Researcher: How can a small protein satisfy the backbone hydrogen bonds of an exposed strand while also covering a neighbouring helix with both greasy and charged patches? That is the problem on this thioesterase superfamily protein from Pseudomonadota.

The target is: MILNDLKSVAEDLVQRPGSHAGCMVCGDDSLLGLKFQGGAEGVETRLRASRLWQGYDRILHGGMICSLLDAAMTHCLFRHGVEAMTADLQVRFLKPVPCDTELQLRATLLEQRRNLYRLSAELADDTGILARAEARFIQGVAA

The starting 73-residue minibinder is: SYVWKIIVTVKNDNDDRREYFFEFPPPFRRRDPPSFRRALLLALLQLGDPAPAPGTDVRIRFFRVPADEEEEE

The two are predicted to dock like this:
């Protein structure tokens, strides 16, 4: 994305908190290294899933799909200054997710009540939504 | 420290419903959020399918129990 100046580009990036430095999806040393960009109500990123993460026949493994959706929602919370843990995650699989194609991953905050946050996420390509998720996160549970 | 218990429920369009139960060792110390995602990935990889069929719902619930305060240790 091209912005009017470099300052605007830096402000659009969702900052990953240090507690996630070792994150398998977004950590500095992770195989995926995903970085999310912020919008008005959520976060998004684009990715090309490697065949290293396939299950069979160039289809992305279902476990990796769920991990991507969870990471998107987690980063949406980072954008709101919130660190919370997944309490539950529900994923609906709609179409097979091919490897080596361009995918878009996005998440948005649906609801907040005290320390409980409900979010949704979608993984899509040019044909439409391939999988979607809702999750509830609880802030302060780890402490 | 904590022991993670995870319940994975898989439900397809025919209302076939299966549950899988997982336990994980105490989470890595200061990196609890990444530890949750790792446990999630490991649990889902054990489902053994490259991707669930279209129309499948998967629900994952996470439970933490203190490892030294439960009789499971």

Modeller: All complexes and binding outcomes here are computed, not measured. Each mutant is compared with the parent, the best design so far, and replaces it only by improving on it.

Researcher: In the binder, loop Pro50 touches target Gly55 and Tyr56, while strand residues Asp57 and Ile60 touch target Arg92 and Leu89. Does P50F+D57N+I60Y lose affinity?

Modeller: Yes, predicted affinity is lost. Phe50 shifts to target His61 and Phe93, Tyr60 adds target Cys66, and Asn57 only grazes Arg92. Added bulk or lost charge could be responsible.

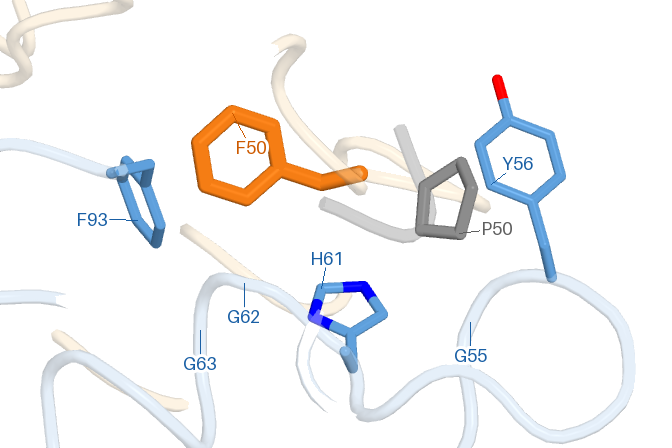
P50F near target Gly55, Tyr56, His61 and Phe93, with the old side chain gray, the new orange and the target blue. Here and below, any dashes link polar atoms that lie close in one sampled model; the description keeps to bonds found in a majority of the models.

Researcher: Binder loop residue Arg30 has no stable partner, and Ala51 brushes target Ile59. After R30M+A51V, does the binder attach better?

Modeller: Yes, it is predicted to attach better, and becomes the parent. Val51 nestles against target Gly55, Tyr56 and Ile59, while Met30 skims target Met85. Valine's extra methyl groups plausibly help, though neither substitution is isolated.

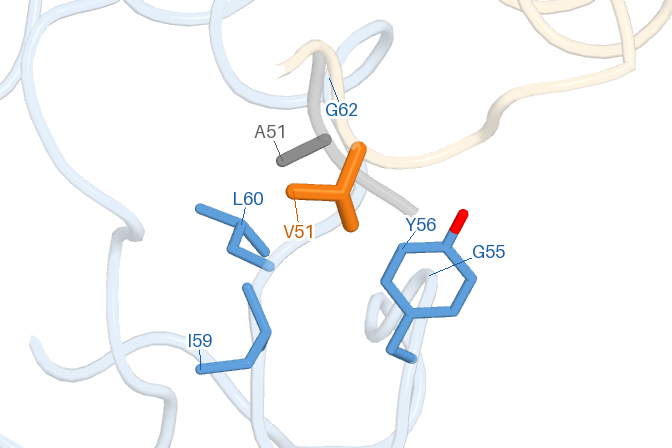
A51V beside target Gly55, Tyr56 and Ile59.

Researcher: On the binder's helix, Arg37 salt-bridges target Asp70, and Leu44 meets target Gly63 and Cys66. Evaluate R37N+L44F.

Modeller: There is no discernible effect on predicted affinity. Asn37 hydrogen-bonds to target Ser67, and Phe44 extends to target His61 and Phe93. Either these compensate, or the salt bridge contributes little.

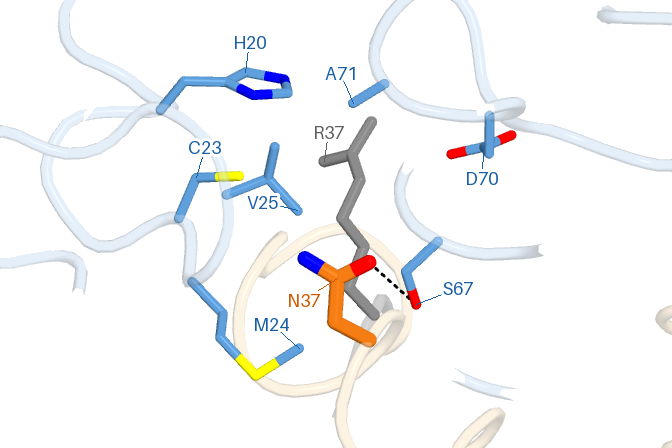
R37N with target Ser67 and Asp70.

Researcher: Binder Arg37 also touches target Met24 and Ala71, and Ile60 pairs with target Leu89. Is binding better with R37Y+I60L?

Modeller: No, it is modelled as about the same. Tyr37 keeps those contacts and hydrogen-bonds to target Asp70, while Leu60 preserves the pairing. Both seem adequate replacements.

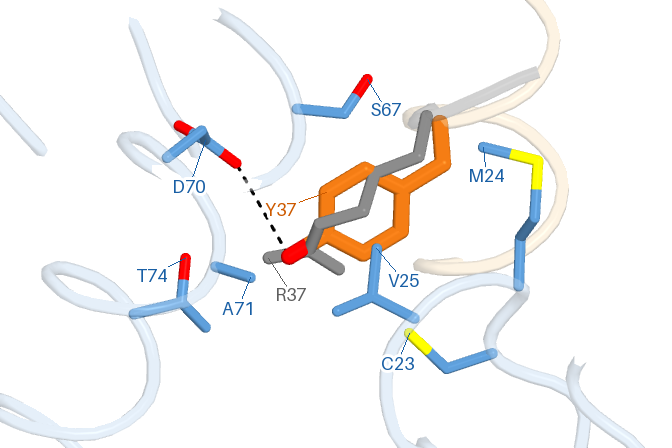
R37Y with target Met24, Asp70 and Ala71.

Researcher: Binder loop Phe28 has no lasting contact, while strand Arg59 salt-bridges target Asp88 near target Arg136. Does F28L+R59Q lose or gain affinity?

Modeller: It loses predicted affinity. Leu28 remains unengaged and Gln59 forfeits the bridge. That attraction may outweigh repulsion from Arg136, although Phe28 could also support the binder's fold.

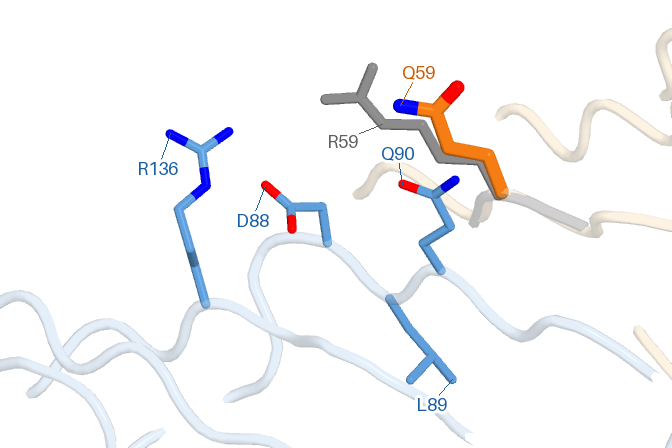
R59Q with target Asp88 and Arg136.

Researcher: Binder loop Asp13 salt-bridges target Arg92, Leu44 touches target Gly63 and Cys66, and strand Arg64 hydrogen-bonds to target Ala142. Does D13E+L44M+R64V lose affinity?

Modeller: No, computed affinity is preserved. Glu13 and Val64 disengage, and Met44 keeps only Gly63, suggesting that the lost contacts are dispensable.

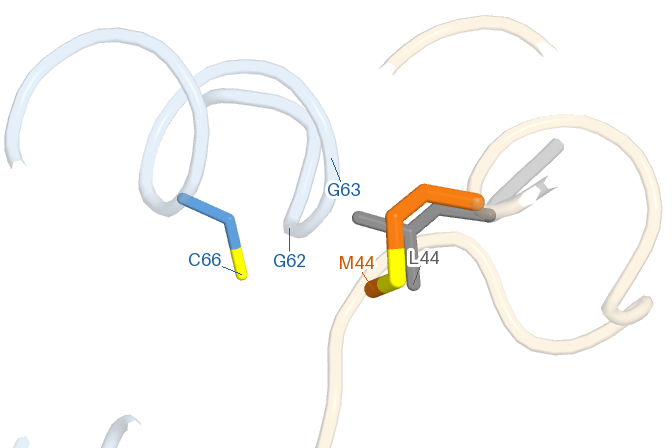
L44M near target Gly63 and Cys66.

Researcher: Binder loop Arg31 lies against target Met85, helix Pro34 against target Gly22 and Cys23, and Arg37 against target Asp70. Does R31L+P34S+R37H attach better?

Modeller: No, about as before in the prediction. Leu31 retains Met85, Ser34 hydrogen-bonds to Gly22's backbone, and His37 touches target Met24 and Val25. The bridge to Asp70 again looks replaceable.

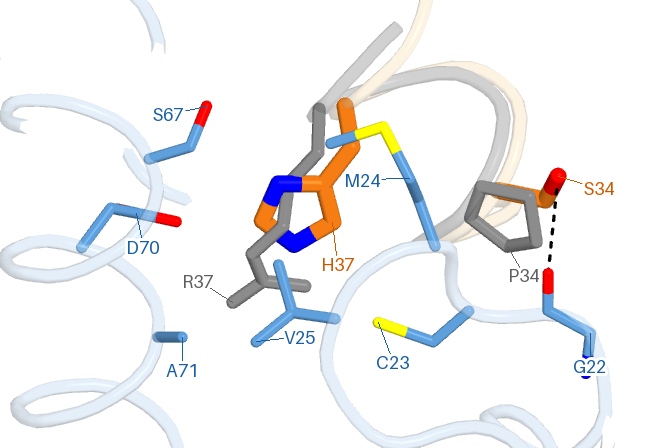
R37H and P34S with target Gly22, Met24, Val25 and Asp70.

Researcher: Binder loop Pro52 rests on target Phe93, with Arg37 and Ile60 still at target Asp70 and Leu89. Evaluate R37Y+P52A+I60L.

Modeller: Modelled affinity shows no discernible change. Ala52 still reaches Phe93, Tyr37 hydrogen-bonds to Asp70, and Leu60 holds Leu89. Keeping the same partners probably explains the tolerance.

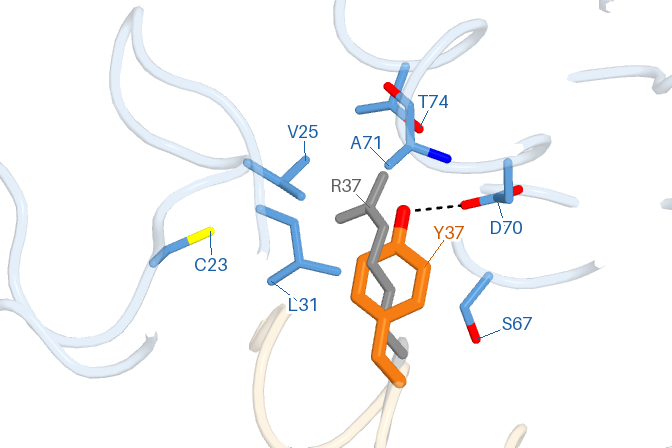
R37Y with target Ser67, Asp70 and Ala71.

Researcher: Binder Pro34 touches target Gly22, and strand Gly55 pairs with target Phe93's backbone. Does P34N+G55E lose or gain affinity?

Modeller: It loses a great deal of predicted affinity. Asn34 gains hydrogen bonds to the target backbone and Glu55 bridges to target Arg92, which hardly explains the drop. Binder Pro54 loses target Leu94, so replacing glycine may strain the adjoining loop.

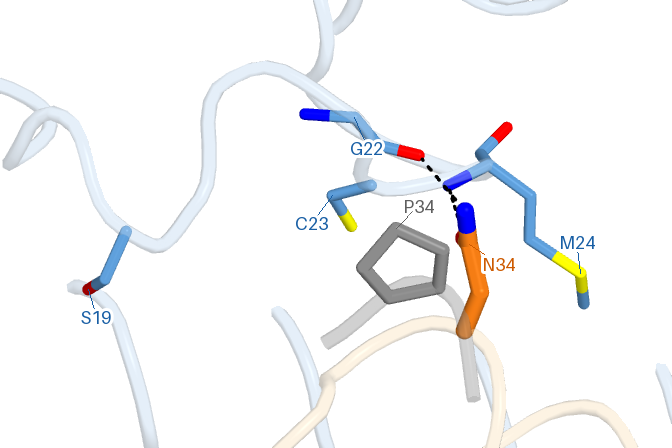
P34N near target Gly22 and Met24.

Researcher: Binder helix Leu41 touches target Met24 and Gly63, while Pro52 and strand Thr56 meet target Phe93. Is binding better with L41F+P52R+T56L?

Modeller: No, it is predicted to be far worse. Phe41 adds target Met64, Arg52 leaves Phe93 for target Tyr56, and Leu56 keeps the backbone pairing. Any of these larger side chains could disturb the fit.

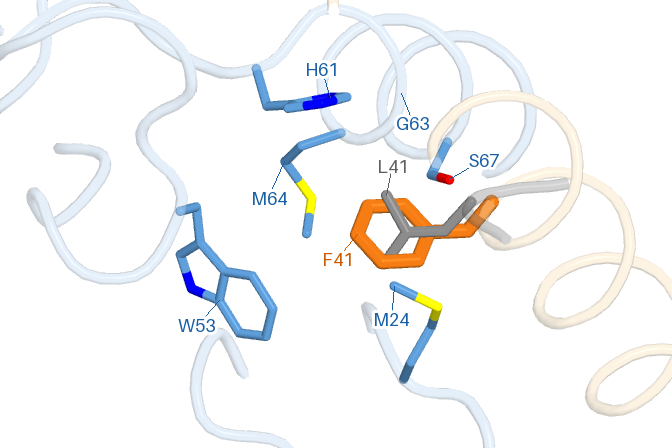
L41F with target Met24, Gly63 and Met64.

Researcher: Binder Arg37 bridges to target Asp70, Leu44 touches target Cys66, and loop Asp49 hydrogen-bonds to target Tyr56. Does R37A+L44I+D49Q lose affinity?

Modeller: No, it gains predicted affinity and becomes the parent. The binder shifts, with Ala37 and Gln49 unengaged and Ile44 meeting target Leu6. Binder Arg38 takes over Asp70, and Pro33 reaches target Met85. The benefit probably comes from this new seating as a whole.

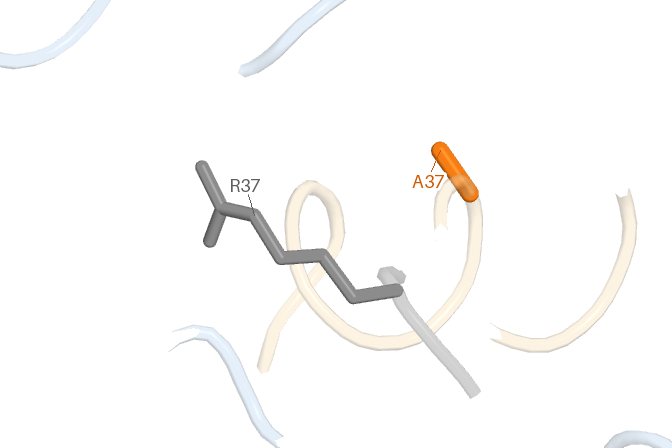
R37A, with the old binder laid onto the new pose.

Researcher: Binder helix residues Ser35 and Phe36 now contact target Cys26 and Val14, respectively, and Ile60 still meets target Leu89. Does S35D+F36I+I60L attach better?

Modeller: No, it is expected to attach less well. Asp35 moves to target Cys23 and Met24, Ile36 loses contact, and Leu60 keeps only its backbone bond. Reduced hydrophobic packing may be the cost.

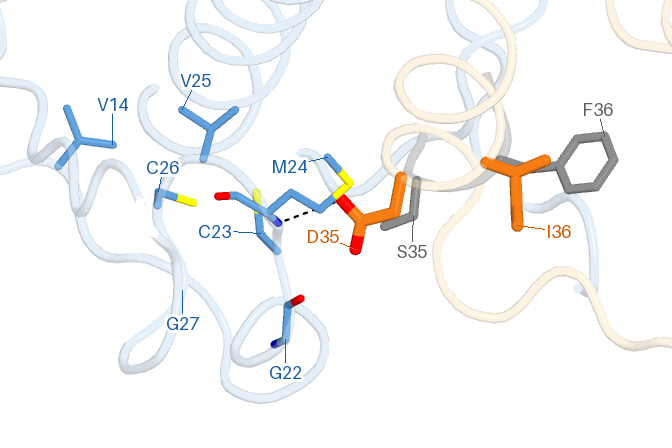
S35D and F36I with target Val14, Cys23, Met24 and Cys26.

Researcher: Phe24, on the binder's second strand, leans on target Lys7. Evaluate F24R.

Modeller: Predicted affinity decreases. Arg24 finds no stable partner and the binder shifts. A positive charge presumably suits lysine's neighbourhood less well than an aromatic ring does.

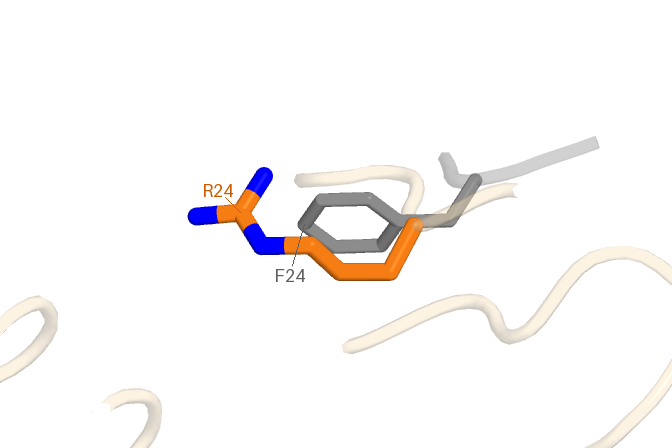
F24R, with the old binder laid onto the new pose.

Researcher: Binder Leu41 now sits against target Cys66. Is binding better with L41F alone?

Modeller: No, it is computed to be far worse. Phe41 instead meets target Met24, His61, Gly63 and Met64. The binder moves and its Arg38 loses target Asp70, suggesting that the ring is too bulky for the parent's seating.

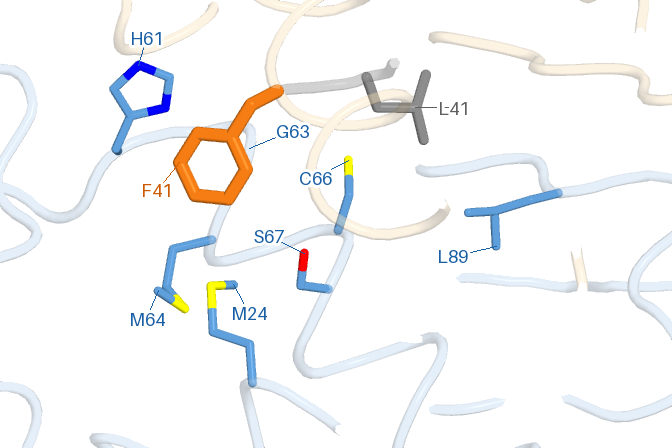
L41F with target Met24, His61, Met64 and Cys66.

Researcher: Binder strand Phe62 pairs with target Ala87 through the backbone. Does F62V lose or gain affinity?

Modeller: It gains predicted affinity and becomes the parent. Val62 keeps the pairing, while binder Pro34 gains target Met85 and Thr86, and Val58 settles against target Val91. A smaller, strand-favouring residue may let its neighbours sit closer.

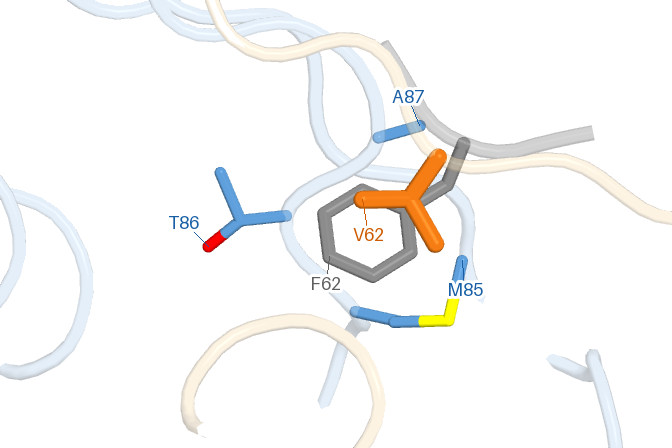
F62V beside target Met85, Thr86 and Ala87.

Researcher: Binder Leu41 still touches target Cys66. Does L41F lose affinity in this parent?

Modeller: Yes, predicted affinity is lost. Phe41 keeps Cys66 and adds target Gly63 and Phe93, but binder Val58 loses its packing against target Val91. Again, bulk seems to cost contacts elsewhere.

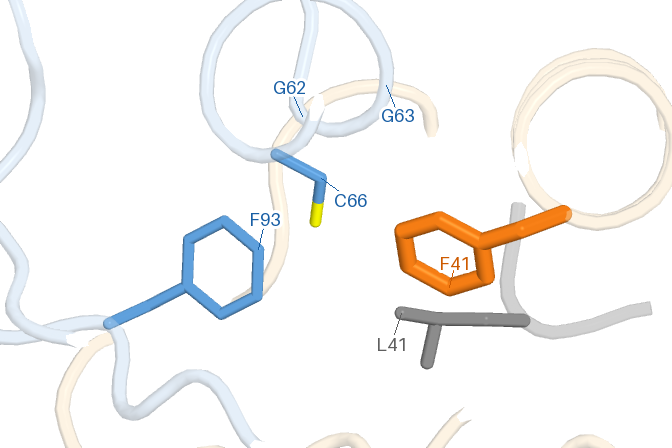
L41F with target Gly63, Cys66 and Phe93.

Researcher: Binder Thr56 both pairs with and lies against target Phe93. After T56A, does the binder attach better?

Modeller: No, it is predicted to attach far less well. Ala56 keeps only the backbone bond, and binder Pro52 and Pro54 lose target Gly62 and Leu94. Threonine's branched side chain may brace the junction of loop and strand.

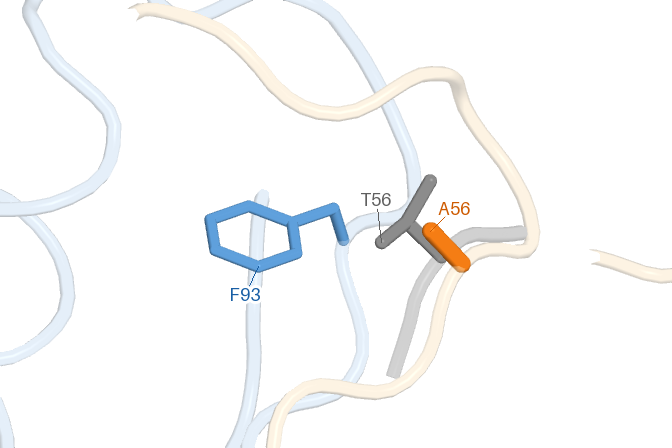
T56A beside target Phe93.

Researcher: Pro33, on the binder's helix, covers target Met85. Evaluate P33N.

Modeller: Computed affinity decreases. Asn33 merely brushes target Val14 and Gln15, and binder Pro34 loses target Met85 and Thr86. Proline's rigid, nonpolar ring probably suits methionine better than an amide does.

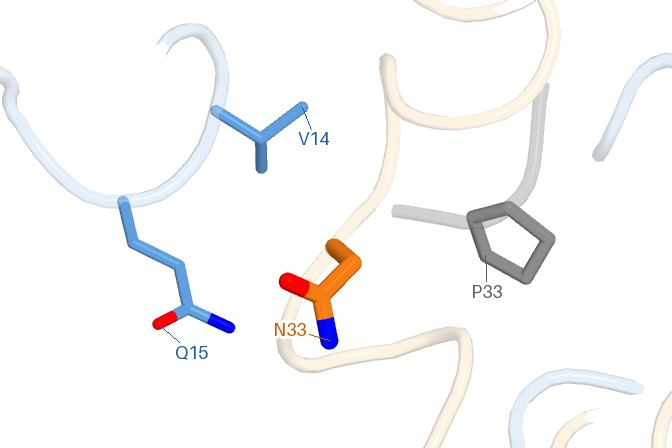
P33N near target Val14 and Gln15, with the old binder laid onto the new pose.

Researcher: Binder Ile44 now lacks a stable contact, and Asp57 salt-bridges target Arg92. Is binding better with I44V+D57T?

Modeller: No, it is predicted to be about the same. Val44 stays unengaged and Thr57 touches target Gln90, so this bridge appears optional.

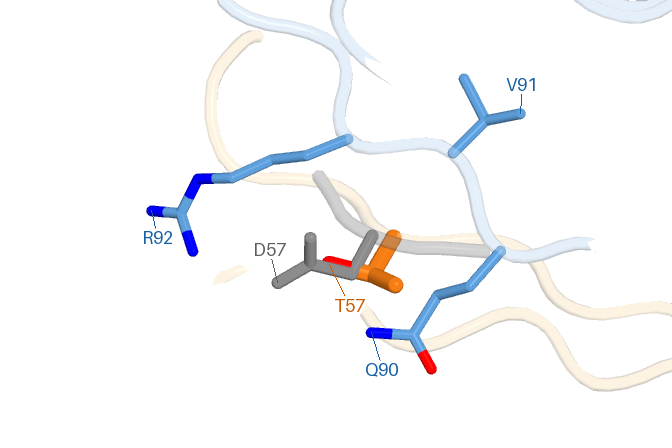
D57T with target Gln90 and Arg92.

Researcher: Which design is best overall?

Modeller: The one carrying R30M+R37A+L44I+D49Q+A51V+F62V. It is predicted to bind far better than the start, with a confidently modelled interface.

Its sequence is: SYVWKIIVTVKNDNDDRREYFFEFPPPFRMRDPPSFARALLLAILQLGQPVPAPGTDVRIRVFRVPADEEEEE

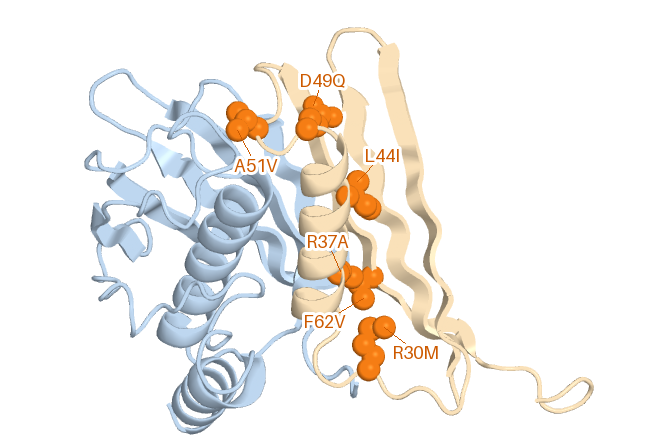
The final complex, with the target pale blue, the binder pale orange and side chains that differ from the start as orange spheres.

Researcher: What does this target want from a binder?

Modeller: The predictions favour a binder strand, positions 55 to 62, paired with target Ala87, Leu89, Val91 and Phe93. It does best with branched Thr56 and compact Val62. Combined substitutions also suggest keeping Gly55, a positive Arg59 facing target Asp88, and nonpolar Val51 against target Tyr56 and Ile59.

On the binder's helix, they favour Pro33 at target Met85, Leu41 at target Cys66, and a seating that brings Arg38 to target Asp70. Binder positions 37 and 44 tolerate variety. Avoid phenylalanine at 41, alanine at 56, asparagine at 33 and arginine at 24, and be wary of new contacts that displace existing ones.